# Variants of a nanobody against a Phyllobacterium DUF982 protein

Target, a DUF982 domain-containing protein from Phyllobacterium: MEDKTFSTPVMVSLGAMGLRFVASAWEALECLRNQWPQQEGVEYKRAVRICRDALEGWMSAAKARQAFVKAAQRAGVFVDNSSLK

Starting binder, a 122-residue nanobody (VHH): QVQLQESGGGLVQAGGSLRLSCTTSGFTLSDADSSWFRQAPGEEREFVGAILVRPGRSYYADSVKGRFTISRDNAKNTFYLQMNSLKTEDTAVYYCAAQRVSRGYLSGPLYWGQGTQVTVSS

Computed backbone of the complex, before any changes:
């Protein structure tokens, strides 16, 4: 599978791992599968599906990024650098 | 043992420039995402900018784009934050941070320096 790089990284706060930069669909899928606080809900399941589909060539990196951001926002781990000010 | 130490902070007038350094040890800098954060009193720590190993680009918070530049010198195990056109709103404690990237994916915790004060006077 070919990794799908995001146009800009997504910043998330993942408990003991702390702040992380997620810059591709592969990295996003790693976070969702191994490090996510709650592996449940519609946005979580959609992000897993879309990130996997992007790695398989069926979906764009942009759509994978969008789905990952929504999952991160729902799970309360999304860090929006503009919202800090 | 991983260590990061900021230096180069100080007092500067608005419109001025300042260069911060982050000296690192205990890891190979070229194998790590390198980043800068800042925290003003009573505020949450805020992202300033980063150089990520993958894709090898720099990224900046909107509030500092065009004014701040991150660079690194892998031979000296040091990365930098060049701050130009400083504003009083840039006053904060600046922290460097690094996270090792193993085999093209994220690995391990984010390591932090102790911080250096930057004060921008009007």
């Amino acid at each position: 599978m070919e990794d799908k790089t995001f146009s800009t990284p997504v910043m998330v706060s993942l408990g003991a791992m702390g702040l992380r930069f997620v810059a591709s669909a592969w990295e996003a899928l790693e976070c969702l599968r191994n490090q996510w606080p709650q592996q449940e809900g519609v946005e979580y399941k959609r992000a897993v599906r879309i990130c996997r589909d992007a790695l398989e060539g069926w979906m764009s990196a942009a759509k994978a990024r969008q789905a990952f951001v929504k999952a991160a926002q729902r799970a309360g781990v999304f860090v929006d650098n503009s919202s800090l000010k | 043992q991983v260590q990061l130490q900021e230096s180069g902070g100080g007092l500067v007038q608005a419109g001025g420039s300042l260069r911060l350094s982050c000296t690192t040890s205990g890891f190979t800098l070229s194998d790590a995402d390198s980043s800068w954060f800042r925290q003003a009193p009573g505020e949450e720590r805020e992202f300033v900018g980063a150089i990520l190993v993958r894709p090898g680009r720099s990224y900046y918070a909107d509030s500092v784009k065009g004014r701040f530049t991150i660079s690194r010198d892998n031979a000296k195990n040091t990365f930098y934050l060049q701050m130009n056109s400083l504003k009083t709103e840039d006053t904060a404690v600046y922290y460097c941070a690094a996270q090792r990237v193993s085999r093209g994916y994220l690995s391990g915790p984010l390591y932090w320096g102790q911080g250096t004060q930057v004060t921008v006077s009007s």

The site centred on a target strand bearing Leu19, Arg20 and Phe21. In the starting model, binder Ser35, Phe47, Ala50 and Leu52 surrounded target Phe21, while binder Phe37 and Leu110 met target Leu19. CDR2 also reached the target's N-terminal loop, from Asp3 to Pro9, and CDR3 lay against target Arg20, Trp26 and Glu30.

All structures and outcomes below were computed rather than measured, by evaluating the interfaces of predicted complexes. Residues are numbered sequentially along each chain, not by an antibody scheme.

## Arg57Leu + Gln99Asp

Binder Arg57, in CDR2, grazed target Ser7, and Gln99, in CDR3, lightly touched target Met17, Leu19, Arg20 and Phe21. When the binder took on both edits, its predicted engagement with the target was impaired. The variant could not be placed with confidence, so contacts offered no explanation, and the starting design remained the current lead.

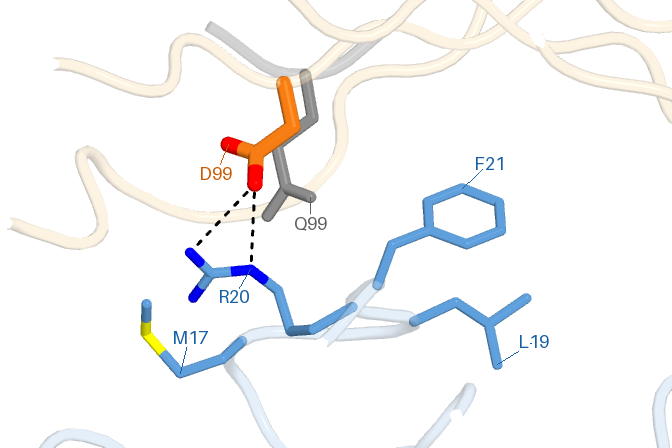
Gln99Asp beside target Met17, Leu19, Arg20 and Phe21, with the old side chain in gray, the new one in orange and target residues in blue. Dashes in these pictures mark polar contacts in a single prediction; the text goes by what most predictions agree on, which may be fewer bonds.

## Ala50Asp + Gly108Arg

Binder Ala50, in CDR2, rested on target Phe21, while Gly108, in CDR3, just reached target Met17. Modelled binding after these edits deteriorated, and no reliable pose emerged. Burying a carboxylate against a phenyl ring is usually costly, but replacing glycine with a bulky cation could also have disturbed CDR3.

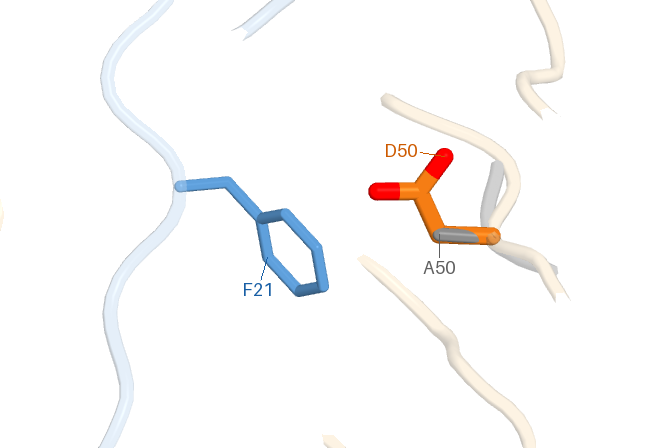
Ala50Asp near target Phe21, with the variant superimposed on the earlier design's pose.

## Tyr105Phe + Leu110Phe

In CDR3, Tyr105 lay against target Trp26 and Glu30, and Leu110 against target Leu19. When both phenylalanines were introduced, predicted binding improved, and this variant became the current lead.

Phe105 now met target Asn34, and Phe110 spanned target Leu19 and Phe21, although binder Ala50 lost its packing on Phe21. A broader ring at 110 may have covered the hydrophobic strand better, and removing the hydroxyl at 105 may have eased burial. This variant did not separate the two contributions.

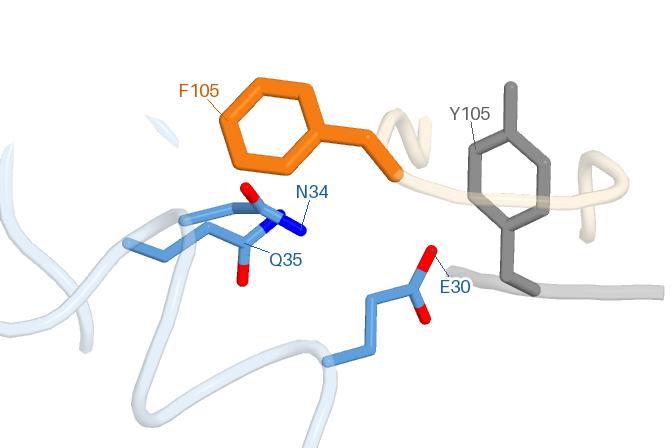
Tyr105Phe near target Glu30, Asn34 and Gln35, with the old binder superimposed on the new pose.

## Tyr59His + Leu106Tyr

Binder Tyr59, in CDR2, packed against target Thr8 and Pro9, whereas Leu106, in CDR3, only brushed target Met17 and Gln35 in the current lead. The variant was predicted to lose a great deal of affinity. Its binding geometry was uncertain, and the cause could have been the smaller, more polar ring at 59, the extra bulk at 106, or both.

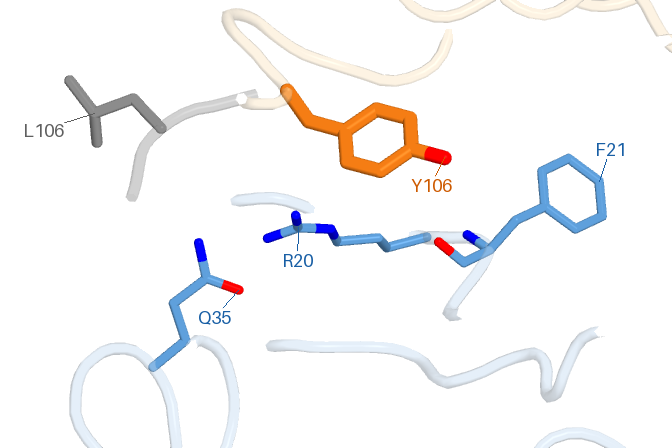
Leu106Tyr near target Arg20, Phe21 and Gln35, with the variant superimposed on the earlier design's pose.

## Phe110Ile

This edit put a branched aliphatic side chain in place of the CDR3 ring that bridged target Leu19 and Phe21. By the computed assessment, it was a loss for binding. Ile110 kept the Leu19 contact but no longer packed against Phe21, much like the original leucine. This suggested that an aromatic ring helped by reaching both target residues.

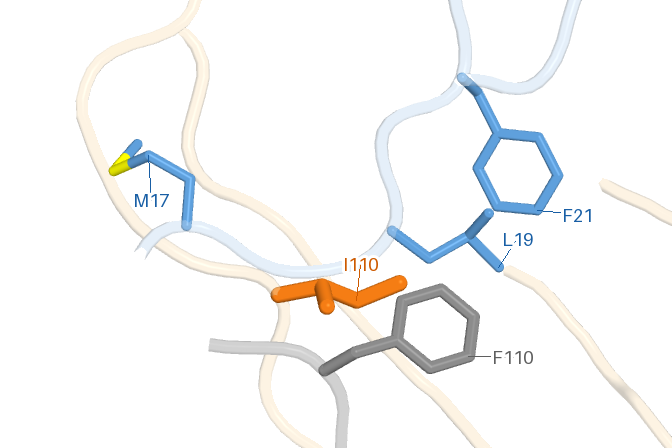
Phe110Ile beside target Met17, Leu19 and Phe21.

## Tyr59Leu

Binder Tyr59, which lay on target Thr8 and Pro9, was here changed alone. With leucine in its place, expected engagement with the target was severely impaired. No dependable pose was obtained. Aromatic rings often stack favorably on proline, and leucine's hydrophobicity was apparently no substitute.

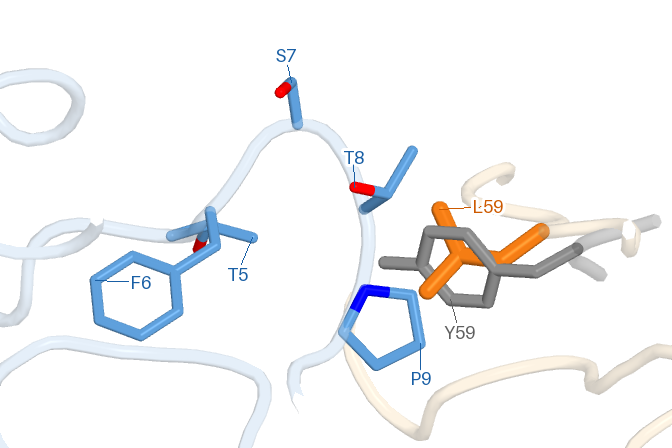
Tyr59Leu beside the target loop from Thr5 to Pro9.

## Gly104Gln + Phe110Tyr

In CDR3, Gly104 made glancing contact with target Trp26 and Glu30, and Phe110 covered target Leu19 and Phe21. Predicted binding after the two edits deteriorated, and the complex could not be modelled confidently. A hydroxyl might have been poorly accommodated on that nonpolar patch, but this variant alone could not assign the loss to either edit.

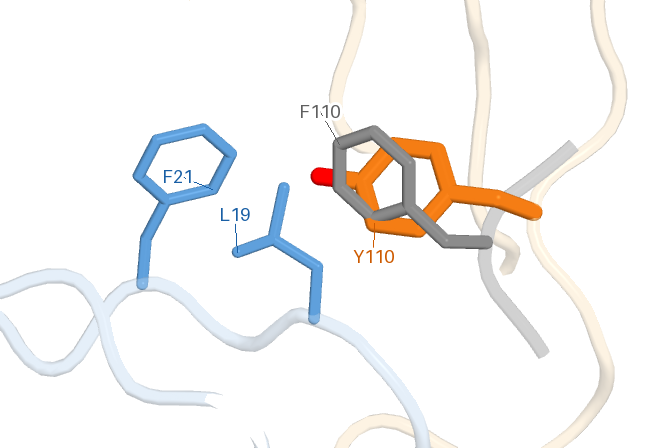
Phe110Tyr beside target Leu19 and Phe21.

## Tyr59Val

Valine offered a short, branched alternative to the binder tyrosine resting on target Thr8 and Pro9. When it was introduced into the current lead, computed binding was greatly weakened. Again there was no trustworthy pose. Together with the leucine result, this implied a need for some feature of tyrosine, whether its flat ring, its reach or its hydroxyl.

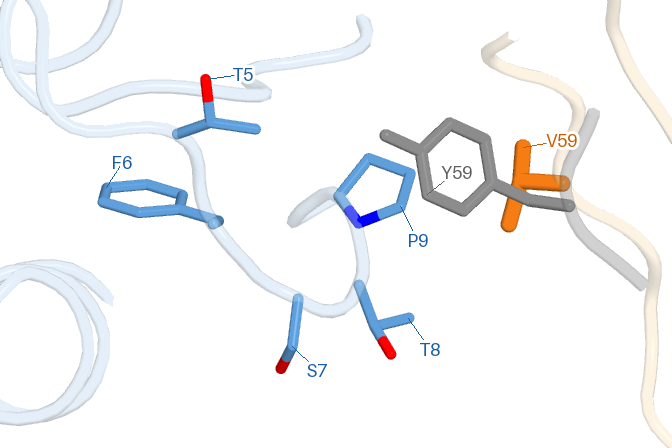
Tyr59Val beside the target loop from Thr5 to Pro9.

## Gly104Ile

This edit added a hydrophobic side chain where binder Gly104 skirted target Trp26 and Glu30. The variant was predicted to keep the affinity of the current lead and was not carried forward.

Ile104 remained at the margin of the same two residues. Elsewhere, binder Gln99 gained packing against target Arg20, and binder Phe105 against target Trp26 and Glu27, without evident net benefit.

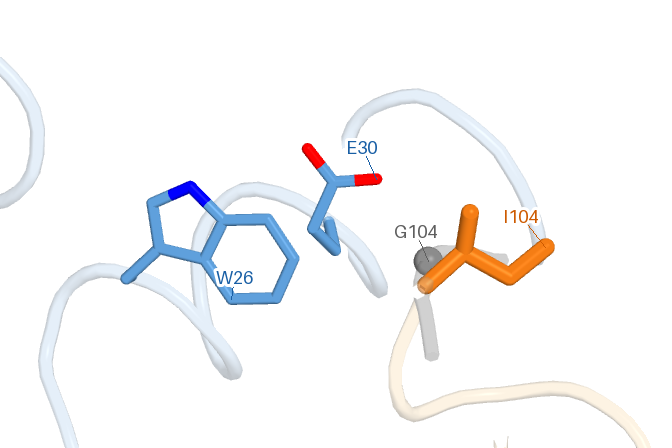
Gly104Ile beside target Trp26 and Glu30.

## Gly104Gln

The same binder glycine, near target Trp26 and Glu30, was replaced by polar glutamine. In the model, this made no appreciable difference to binding, and glycine was retained. Gln104 only grazed Trp26, consistent with a tolerant position at the rim. By inference, the earlier loss with Gly104Gln + Phe110Tyr arose from the tyrosine, alone or in combination.

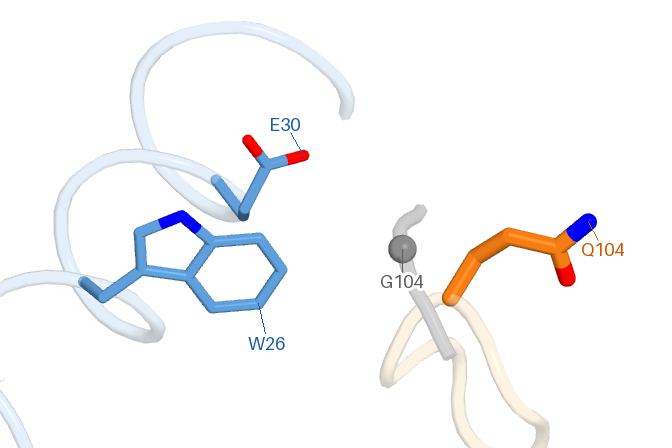
Gly104Gln beside target Trp26 and Glu30.

## Arg100Asp

This edit reversed the charge of a CDR3 residue that had no persistent contact with the target. Once the binder took it on, predicted engagement was greatly enhanced, and the variant became the current lead.

Asp100 had no steady target partner either, but other contacts shifted. Binder Phe105 gained a backbone hydrogen bond to target Arg20, and binder Ala50 again packed against target Phe21. Binder Gln99 gained packing on Arg20 and lost a hydrogen bond to the backbone of target Leu19. The effect was therefore probably indirect: aspartate may have favored a better-fitting CDR3 conformation or relieved longer-range repulsion from target Arg20.

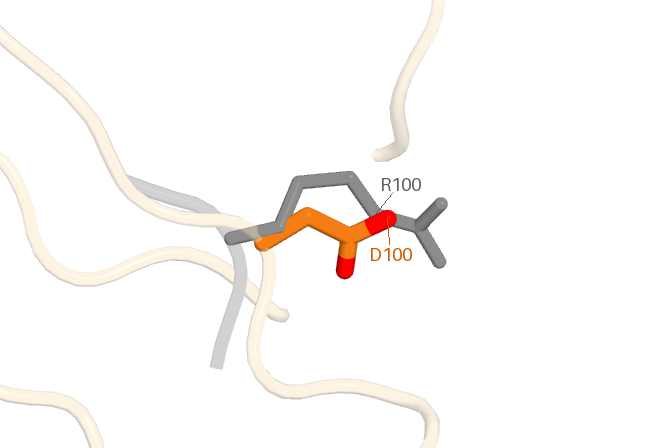
Arg100Asp, with no target residue close enough to be drawn.

## Leu106Ile

In the current lead, binder Leu106 now nestled among target Arg20, Glu30, Cys31 and Gln35. Modelled binding after its replacement by isoleucine remained comparable, and leucine was kept. Ile106 packed against target Cys31, Asn34 and Gln35, suggesting that an aliphatic side chain of equal size could trade some neighbors along the helix at little cost.

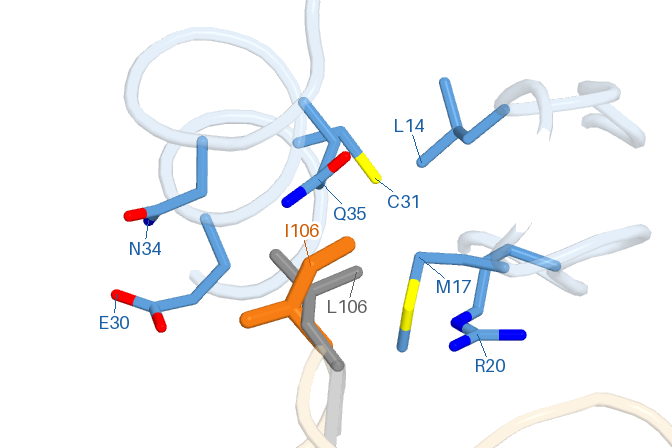
Leu106Ile among target Leu14, Met17, Arg20, Glu30, Cys31, Asn34 and Gln35.

## Arg54Asn

Binder Arg54, in CDR2, had formed a salt bridge with target Asp3 at the start, but in the current lead it only skimmed target Ala23, Trp26 and Glu27. When asparagine was introduced, predicted binding was essentially unchanged, and the edit was not adopted. Asn54 hydrogen-bonded to target Glu27, which may have offset the loss of a positive charge near acidic target residues.

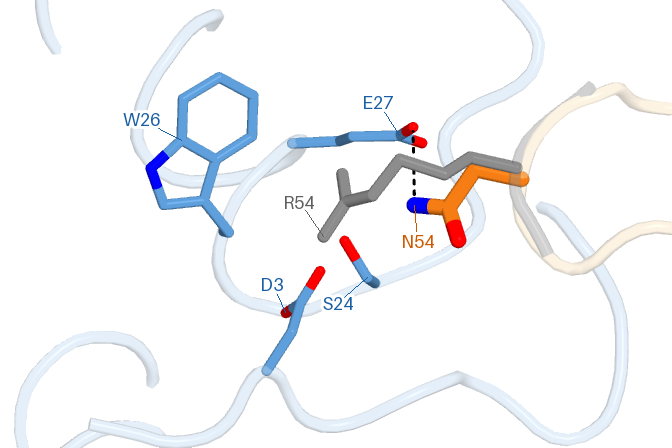
Arg54Asn near target Asp3, Ser24, Trp26 and Glu27.

## Gln99Trp + Leu106Asn

Both original CDR3 residues leaned on target Arg20, and Leu106 also contacted target Glu30, Cys31 and Gln35. The variant was predicted to suffer a large loss of affinity.

Trp99 still met Arg20, whereas Asn106 kept Cys31 and Gln35 and hydrogen-bonded to the Glu30 backbone. Binder Phe105, however, lost both its backbone hydrogen bond to target Arg20 and its packing on target Phe21. Bulk at 99 or polarity at 106 may have displaced the loop, though neither edit was examined alone.

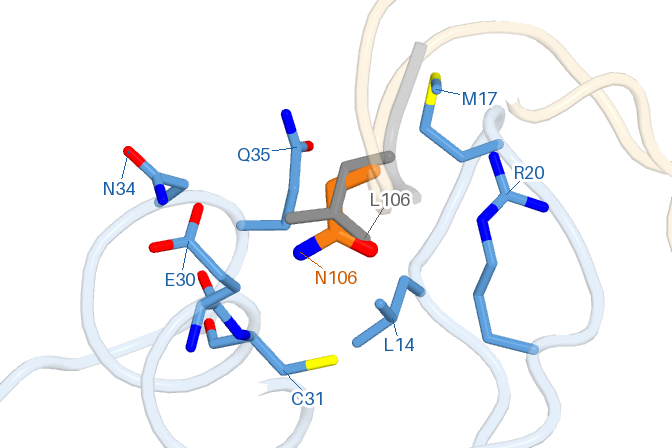
Leu106Asn among target Leu14, Met17, Arg20, Glu30, Cys31, Asn34 and Gln35.

## Ser107Asn

Binder Ser107, in CDR3, made only slight contact with target Met17. As computed, the change to asparagine was neutral for binding, and it was not carried forward. Asn107 stayed equally peripheral, and binder Pro109 gained packing on Met17. A backbone hydrogen bond to target Arg20 passed from binder Phe105 to Leu106, plausibly an even exchange.

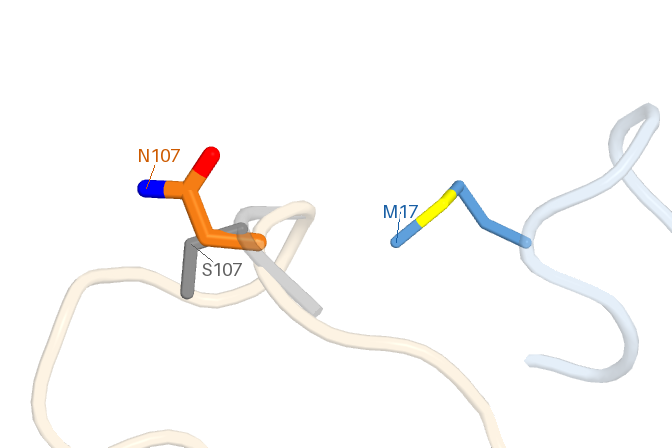
Ser107Asn beside target Met17.

## Pro109Ala

Binder Pro109 sat in CDR3 at the fringe of target Met17 and Arg20. With alanine there, expected engagement was preserved, and the current lead stood.

Ala109 touched the same residues just as lightly. Target Arg20 lost its hydrogen bond with the binder's Phe105 backbone and its packing with Leu106, while binder Arg54 formed a salt bridge with target Asp3. These changes may have balanced, and the proline ring appeared dispensable.

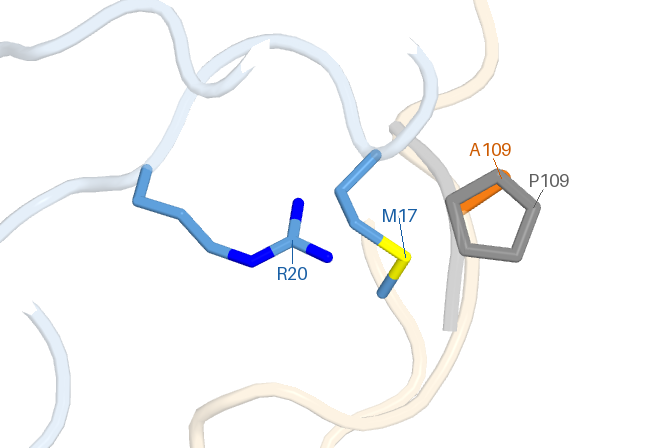
Pro109Ala beside target Met17 and Arg20.

## Gln99Val

Binder Gln99, which lay against target Arg20, was exchanged for the smaller, nonpolar valine. Predicted binding after this edit improved, and the variant became the current lead.

Val99 itself scarcely reached Arg20, but binder Arg54 gained the salt bridge with target Asp3, and framework Trp112 settled against target Leu19. A compact, β-branched residue may have steadied the base of CDR3 and let other residues seat more closely. The salt bridge alone was a doubtful explanation, since it had also appeared with Pro109Ala.

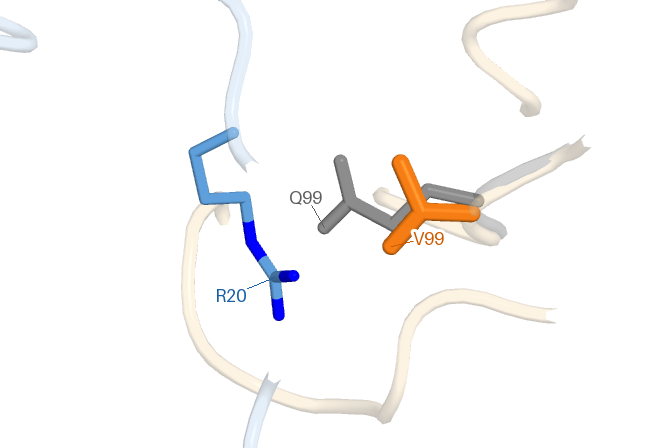
Gln99Val beside target Arg20.

## Leu106Ile + Pro109Asn

Binder Leu106 contacted target Arg20, Glu30, Cys31 and Gln35, while Pro109 brushed target Ala16, Met17 and Arg20. When both edits were introduced, modelled binding was essentially unchanged, and neither was retained.

Ile106 exchanged target Arg20 for Asn34, Asn109 remained peripheral, and binder Phe105 added packing on target Glu30. This agreed with the tolerance seen earlier at both edited positions.

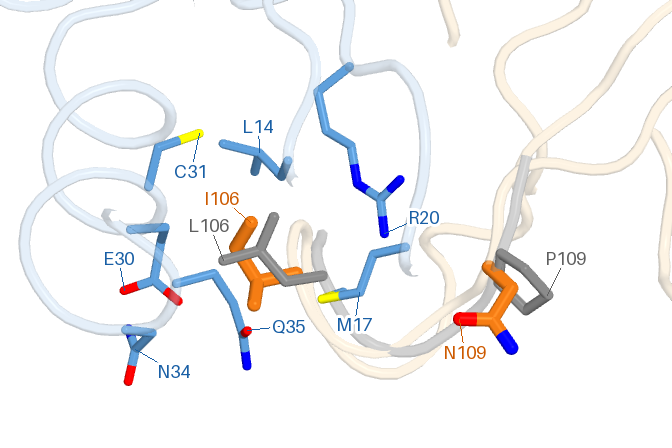
Leu106Ile + Pro109Asn near target Leu14, Met17, Arg20, Glu30, Cys31, Asn34 and Gln35.

## Gln99Val + Arg100Asp + Tyr105Phe + Leu110Phe

The best design overall carried these four CDR3 edits. It was predicted to bind far better than the starting nanobody, and its interface was modelled with confidence.

Final sequence: QVQLQESGGGLVQAGGSLRLSCTTSGFTLSDADSSWFRQAPGEEREFVGAILVRPGRSYYADSVKGRFTISRDNAKNTFYLQMNSLKTEDTAVYYCAAVDVSRGFLSGPFYWGQGTQVTVSS

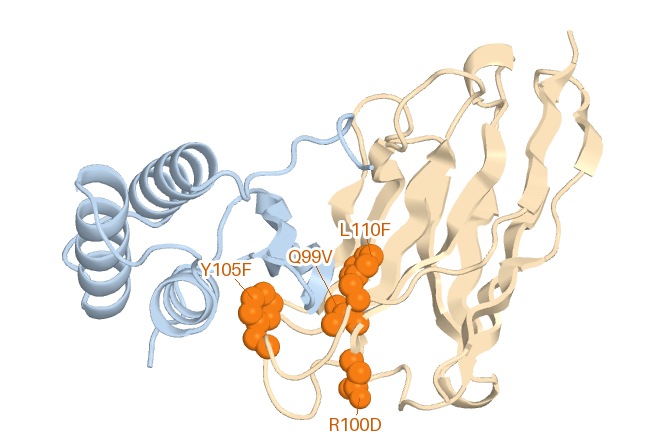
The final complex, with the target in pale blue, the binder in pale orange and the side chains that differ from the start as orange spheres.

## What the predictions favored

The predictions favored a binder that enclosed target Leu19 and Phe21 in a largely hydrophobic surface, formed by Ser35, Phe37, Phe47, Ala50, Leu52, Phe105, Phe110 and Trp112. Backbone hydrogen bonds supported this core, running from binder Phe105 and Gly108 to target Arg20 and from binder Phe110 to target Met17. Framework Arg45 and Phe47 also paired with the backbone of target Leu84 and Asn81, respectively.

The preferred binder side chains were tyrosine at 59, against target Thr8 and Pro9, phenylalanine at 110, across the strand, and leucine or isoleucine at 106, beside the helix. Phe105 bridged strand and helix, although its edit was never isolated. Valine at 99 and aspartate at 100 were favored despite little or no direct contact, possibly through loop shape or charge. Positions 54, 104, 107 and 109 tolerated the single substitutions tried, without predicted gain.

The models argued against leucine or valine at 59, arginine at 100, and isoleucine or probably tyrosine at 110. Aspartate at 50, aspartate or tryptophan at 99, and tyrosine or asparagine at 106 also warranted caution, as did their partner edits, but the evidence for these came only from paired changes.